# Antibody swaps at the surface of a DUF559 protein

The surface covered by this antibody Fv, on a DUF559 domain-containing protein from Nocardioides, combined a highly charged helix, the loop following it, neighboring strands and a second helix with a nonpolar patch.

Target sequence: MLTALVDDLENGTHSVLEHGYPDRVLRPHGLPEPTSQQVVVSESGRQYRDVAHADVDLHVELDGRLHDEAEARDDDADRDLDDLARGLVTPRLRYRQVFTTPCRTASRLAVLFRARGWTGTPHSCGRPGCEDWGSKS

Starting Fv: VH: EVQLVESGGGLVQPKGSLKLSCAASGFKFKYRVMNWVRQAPGKGLEWVARILTEAFGLVTYYADSVKDRFTISRDDSQSMLYLQMNNLKTEDTAMYYCVRDNFKYWGQGTSVTVSS VL: DIQMTQSPASLSASVGETVTITCRASGNIRERLAWFQQKQGKSPQLLVYNAFRLADGVPSRFSGSGSGTQYSLKINSLQPEDFGSYYCQHYDTDLLTFGGGTKLEIK

Here is the predicted structure of the unmutated complex.
Amino acid sequence: MLTALVDDLENGTHSVLEHGYPDRVLRPHGLPEPTSQQVVVSESGRQYRDVAHADVDLHVELDGRLHDEAEARDDDADRDLDDLARGLVTPRLRYRQVFTTPCRTASRLAVLFRARGWTGTPHSCGRPGCEDWGSKS
Amino acid sequence: EVQLVESGGGLVQPKGSLKLSCAASGFKFKYRVMNWVRQAPGKGLEWVARILTEAFGLVTYYADSVKDRFTISRDDSQSMLYLQMNNLKTEDTAMYYCVRDNFKYWGQGTSVTVSS
Amino acid sequence: DIQMTQSPASLSASVGETVTITCRASGNIRERLAWFQQKQGKSPQLLVYNAFRLADGVPSRFSGSGSGTQYSLKINSLQPEDFGSYYCQHYDTDLLTFGGGTKLEIK
Repeated sequence: MLTALVDDLENGTHSVLEHGYPDRVLRPHGLPEPTSQQVVVSESGRQYRDVAHADVDLHVELDGRLHDEAEARDDDADRDLDDLARGLVTPRLRYRQVFTTPCRTASRLAVLFRARGWTGTPHSCGRPGCEDWGSKS
Repeated sequence: EVQLVESGGGLVQPKGSLKLSCAASGFKFKYRVMNWVRQAPGKGLEWVARILTEAFGLVTYYADSVKDRFTISRDDSQSMLYLQMNNLKTEDTAMYYCVRDNFKYWGQGTSVTVSS
Repeated sequence: DIQMTQSPASLSASVGETVTITCRASGNIRERLAWFQQKQGKSPQLLVYNAFRLADGVPSRFSGSGSGTQYSLKINSLQPEDFGSYYCQHYDTDLLTFGGGTKLEIK
């Protein structure tokens, strides 16, 4: 029963992330829309949202897990964004990266989008703290 | 289609030098981090070196076993990856693979034998 | 540097069996772990990345699991084409260490 309740809440969080990523991170900062999204369920029953930006060969995983390790997973998600230059990292974005710190998330993605040939111009979303948009890392 | 074709392998004496090449096609090479991985006969995989893109400063990284002897480099205008190997040791005998950054695409390898 | 300890070094199994290969990292690698299959005389092929995610075209009988320092690759209902060598690799630092490998042989 507790596990089923947690699974239901995590499914709801995945759905919120799926809409929040373009609405909070991408559009407000002038970043490109995803080319596809799909739900993936592993054989062990773990779900995640796979979001593709095909023009820059980037996949983003939207992670709605609600475990006791939430702060560590958010720290790992922030590290993924900082390490995008490694080329192996598929960023895992959680509620914090999408809804709490969307501007930080957008700035890291914009650097990678530009580095992979995206020609658009990212911009601040107008929130306090986003005024540092365009600063290096 | 993505292709990676290594060349430049061969037989060389200890303390000798050799330069490996990897010709890339089917993708935008200048946007991809590149790696060299080797496999000694009958042994496992060993990552050797990687080089970031120009957008990230062309920074290079090396396994301790080859540091200061091997130099990875790239020519984005020709879509070429290189590995300059100096002061070769018998332990460097291996098949050398050119590998793209997500490790999905591997070349077929070029064989290097370091023997007296 | 993070060391990867892979076990077992070799494993014999029959078609239809389920096997598990494990990989232990000397430090937390934050699920930044990939699994590769290498058949005799061929280049390695990516099976799993981010510890759980199947690469495109990989059959669903393969699955990855783990977190922190402990990771596993499970192969359900082994097929003749699954025999070969398997390697884990971390990418949590800029030094991309492989495990020592597991040779999976037909019994």

HC and LC mark the antibody's heavy and light chains, each numbered sequentially, and residues without a prefix belong to the target. Each round was compared with the parent sequence, the best design up to that point. All structures and outcomes came from computation, not from experiment.

## Round 1: HC L52F + LC D92L

This pair was expected to reduce affinity. In CDR-H2, HC F52 rested against A85, which the leucine had only grazed. In CDR-L3, however, LC L92 lost the hydrogen bond that the aspartate's backbone had made to R86, and LC E31 lost its salt bridge to R46. These losses may have outweighed the added packing.

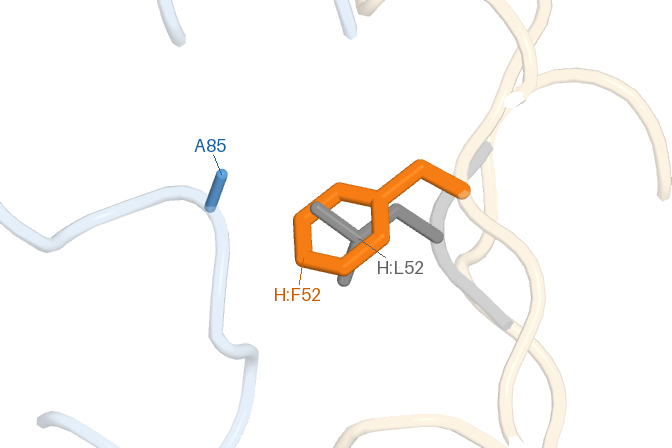
HC L52F beside A85, with the old side chain in gray, the new one in orange and the target in blue. These views use one predicted model apiece and draw its polar contacts as dashes; a bond that most other predictions lack is treated as absent in the text.

## Round 2: HC Y31I + HC D101Y

These swaps were computed to be unfavorable. In CDR-H3, HC Y101 stayed against G87 and added a hydrogen bond to D57. In CDR-H1, HC I31 still touched R116 but no longer reached G117, while LC N50 lost its hydrogen bond to the T90 backbone. Neither swap could be blamed alone.

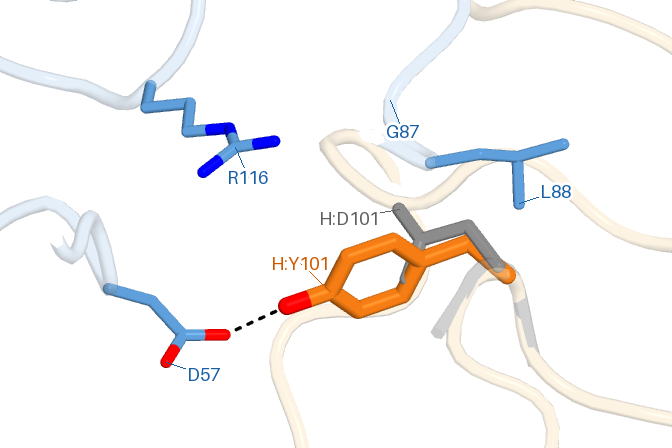
HC D101Y with D57, G87, L88 and R116.

## Round 3: LC F52E + LC T93S

Predicted affinity was essentially unchanged, and the parent sequence stayed. In CDR-L2, LC E52 replaced ring packing against R46 with a salt bridge, but LC E31 lost its own bridge to that arginine, suggesting an even trade. LC position 93 only brushed R86 with either side chain.

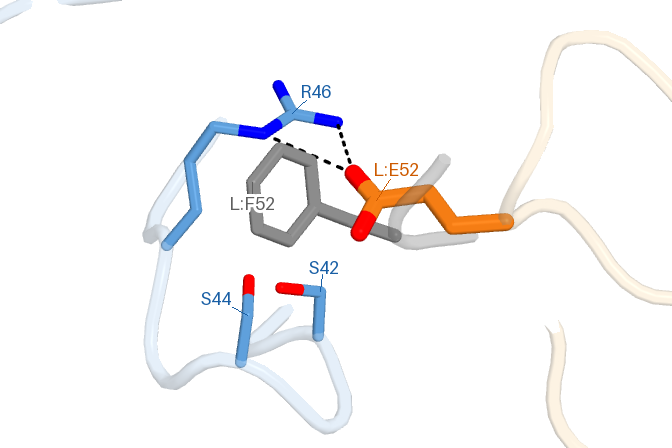
LC F52E near S42, S44 and R46.

## Round 4: HC Y31H

Histidine was expected to enhance affinity and entered the parent sequence. The tyrosine had lain against R116 and G117, at the end of a helix. The histidine kept those contacts, reached A115 and hydrogen-bonded to the backbone of R116 and G117. Helix ends often expose unpaired backbone groups, which a compact polar ring was probably better placed to meet.

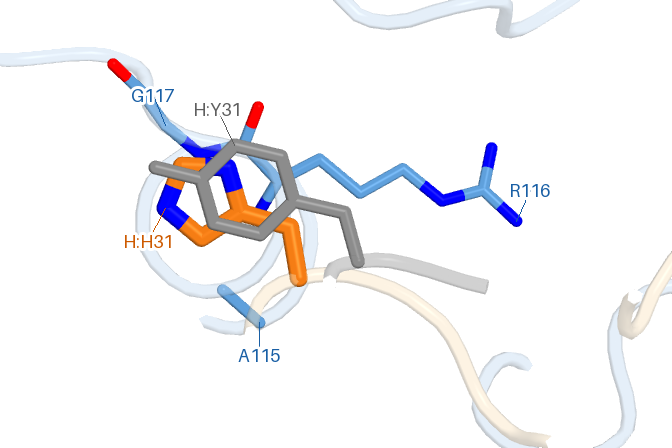
HC Y31H beside A115, R116 and G117.

## Round 5: HC R50E + LC F52N

The combination was computed to be strongly unfavorable. In CDR-H2, HC R50 had hydrogen-bonded to the R86 backbone despite their like charges, and glutamate formed a salt bridge instead. LC N52 gave up the phenylalanine's packing against R46 and Y48. Better charge matching apparently could not offset the lost backbone bond, the lost ring, or both.

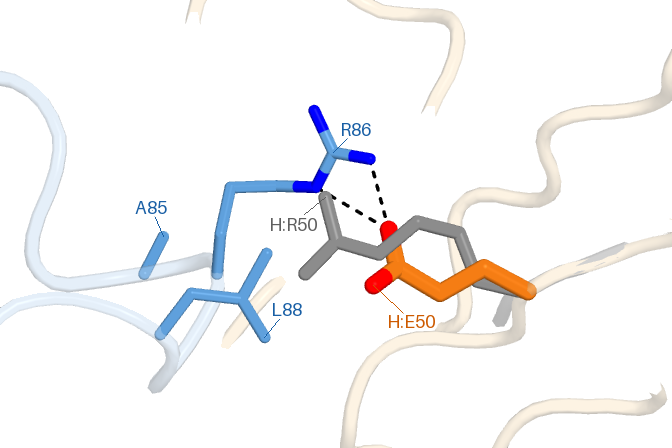
HC R50E with A85, R86 and L88.

## Round 6: LC D92Q + LC L95P

Computed to be favorable, both CDR-L3 swaps were carried forward. The contacts did not explain the gain: LC position 92 kept its backbone hydrogen bond to R86, and LC position 95 had no lasting target contact before or after. Proline may have stiffened the loop, or removing a charge may have helped.

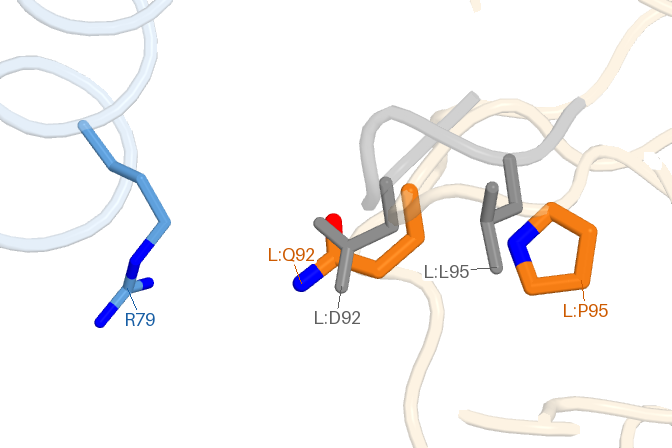
LC D92Q + LC L95P, shown with R79.

## Round 7: HC E54P

This CDR-H2 swap was computed to be about neutral and was not kept. Neither glutamate nor proline engaged the target steadily. A new salt bridge elsewhere, between LC E31 and R73, brought no evident benefit.

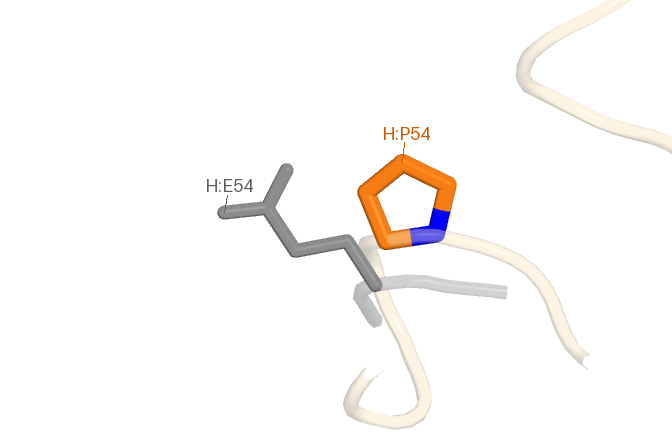
HC E54P, with no target residue near enough to be drawn.

## Round 8: HC H31Y + LC R32Y

Together these were expected to reduce affinity sharply, and the antibody could no longer be placed reliably on the target. The HC swap undid round 4. The LC swap removed a CDR-L1 arginine that had lain along R79 and formed salt bridges with D80 and D83, which neutral tyrosine could not make. Both may have contributed.

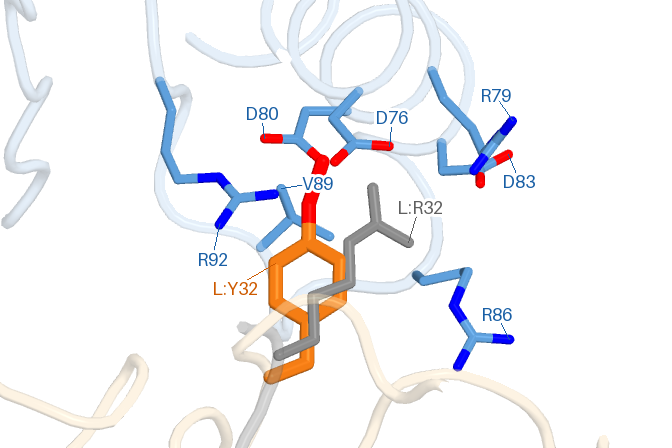
LC R32Y among target residues including R79, D80, D83 and R86.

## Round 9: LC R32Q + LC D94E

This pair was computed to be highly unfavorable. LC E94 preserved the aspartate's salt bridge to R86. LC Q32 merely skimmed D80, V89 and R92, without the arginine's bridges to D80 and D83. That made it the likelier cause, although this round did not separate the swaps.

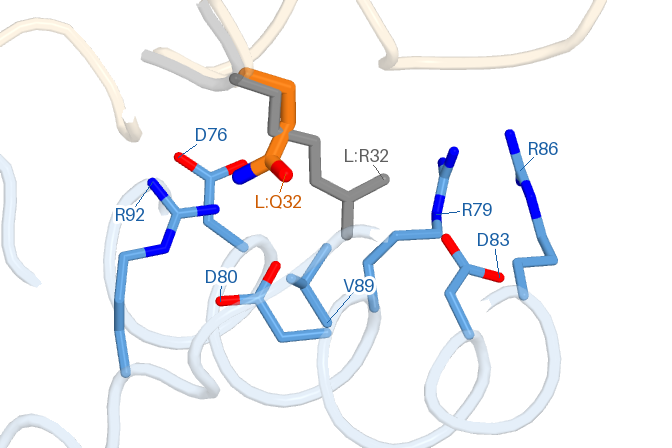
LC R32Q with nearby residues including D80, D83, V89 and R92.

## Round 10: LC R30E + LC Y91A

A large reduction in affinity was expected, and no dependable binding arrangement emerged. LC R30 had contacted R79 and formed a salt bridge with D76, which glutamate would probably repel. LC Y91 had leaned on L88, with its backbone hydrogen-bonded to R86, and alanine removed the ring. Either change could have unsettled the interface.

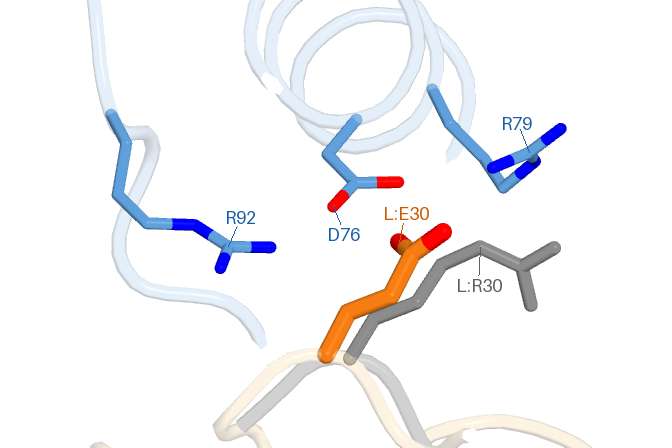
LC R30E laid onto the parent sequence's pose, with D76, R79 and R92.

## Round 11: HC V33G + LC R30H

These swaps were expected to enhance affinity, and both joined the parent sequence. LC H30 exchanged the salt bridge to D76 for a hydrogen bond, kept its backbone bond to R92 and no longer held a like charge beside R79. A mostly neutral ring plausibly suited this mixed-charge patch. In CDR-H1, HC G33 shed the valine's faint contacts with A85, R86 and G87, while HC R50 gained packing against L88. The credit could not be divided.

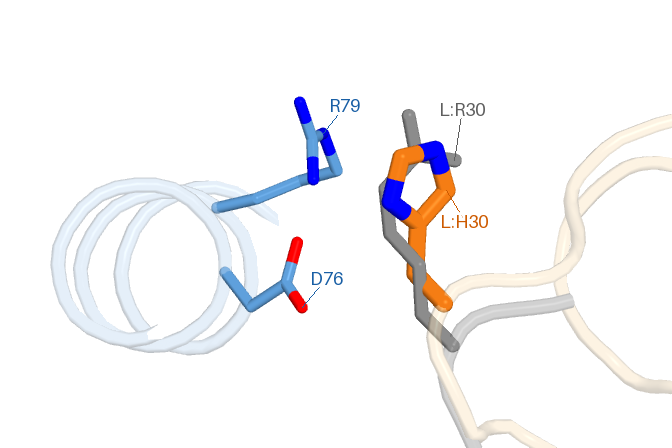
LC R30H beside D76 and R79.

## Round 12: LC R32Q

On its own, this swap was computed to be severely unfavorable, leaving no trustworthy model of the complex. D80 and D83 sat about one helical turn apart, where arginine's broad, charged tip could engage both. Glutamine, shorter and uncharged, presumably lost that anchor, as the results of rounds 8 and 9 had also suggested.

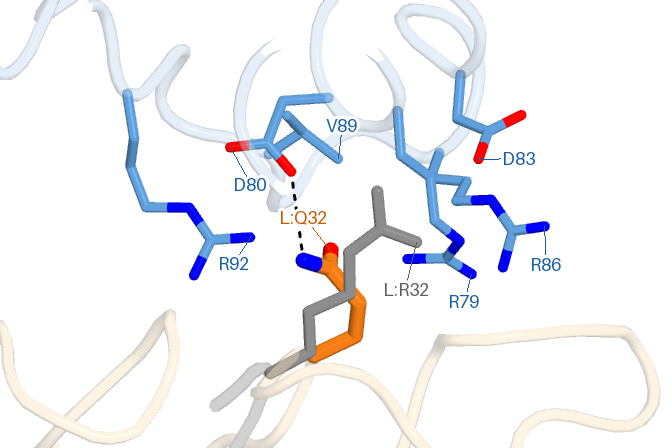
LC R32Q with R79, D80, D83, R86, V89 and R92.

## Round 13: HC R32Q + HC N102F

The two swaps were expected to reduce affinity. In CDR-H1, HC Q32 hydrogen-bonded to D57 but lacked the arginine's salt bridge. In CDR-H3, HC F102 reached L88, where the asparagine had only grazed G87. Its neighbors HC D101 and HC F103 lost their packing against G87 and L88, however, so the new ring may have displaced existing contacts.

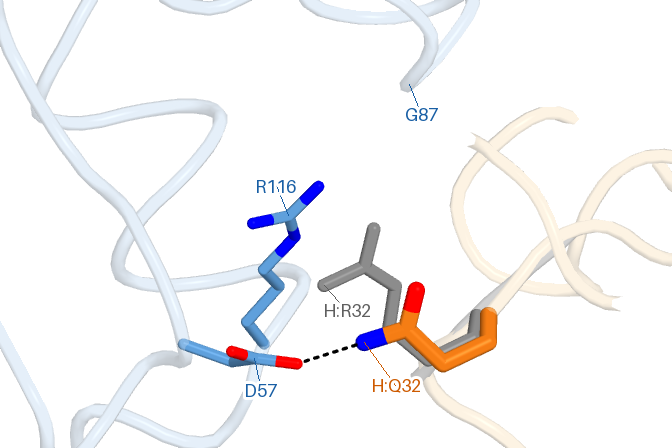
HC R32Q near D57, G87 and R116.

## Round 14: HC F56Y + LC D94S

The computed effect was strongly unfavorable. In CDR-H2, HC Y56 covered A85, V111, L112 and A115 just as phenylalanine had, but brought a hydroxyl to a nonpolar patch. LC S94 lost the salt bridge to R86. The missing bridge, the cost of burying a hydroxyl, or both could have been responsible.

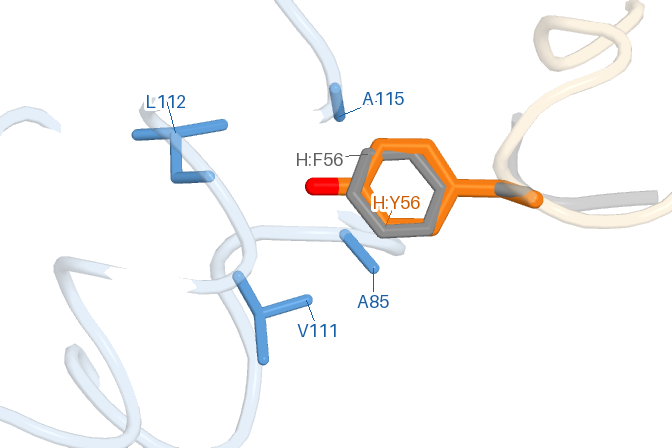
HC F56Y against A85, V111, L112 and A115.

## The final design and what the predictions favored

The best design came from round 11 and carried HC Y31H + HC V33G + LC R30H + LC D92Q + LC L95P. Together these were expected to enhance affinity greatly over the start.

Final Fv: VH: EVQLVESGGGLVQPKGSLKLSCAASGFKFKHRGMNWVRQAPGKGLEWVARILTEAFGLVTYYADSVKDRFTISRDDSQSMLYLQMNNLKTEDTAMYYCVRDNFKYWGQGTSVTVSS VL: DIQMTQSPASLSASVGETVTITCRASGNIHERLAWFQQKQGKSPQLLVYNAFRLADGVPSRFSGSGSGTQYSLKINSLQPEDFGSYYCQHYQTDPLTFGGGTKLEIK

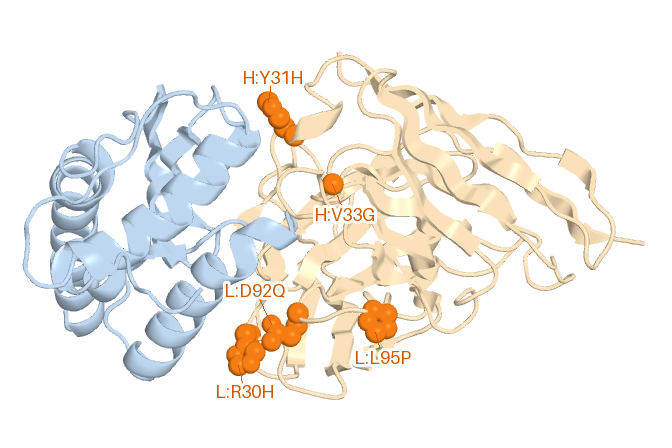
The final complex, with the target in pale blue, the binder in pale orange and side chains that differ from the start as orange spheres.

The predictions most clearly favored arginine at LC position 32, paired with D80 and D83. They also favored histidine at HC position 31, bonded to the R116 backbone. Histidine at LC position 30, facing D76, and the other retained swaps were supported only in pairs.

The rest of the modelled interface matched side chains to local chemistry. HC F56 covered the nonpolar patch around V111 and A115, while HC F103, LC Y91 and LC L96 gathered around L88, and LC F52 lay against R46 and Y48. Salt bridges joined HC R32 and HC R100 to D57, LC R53 to D50, LC E31 to R46, and LC D94 to R86.

The main change to avoid was replacing LC R32 with a neutral residue. Paired swaps also cautioned against removing the charge of HC R32 or LC D94, placing an acid beside D76, or cutting LC Y91 or LC F52 down to small side chains. A new salt bridge or a larger ring did not ensure a predicted gain when existing contacts were lost alongside it.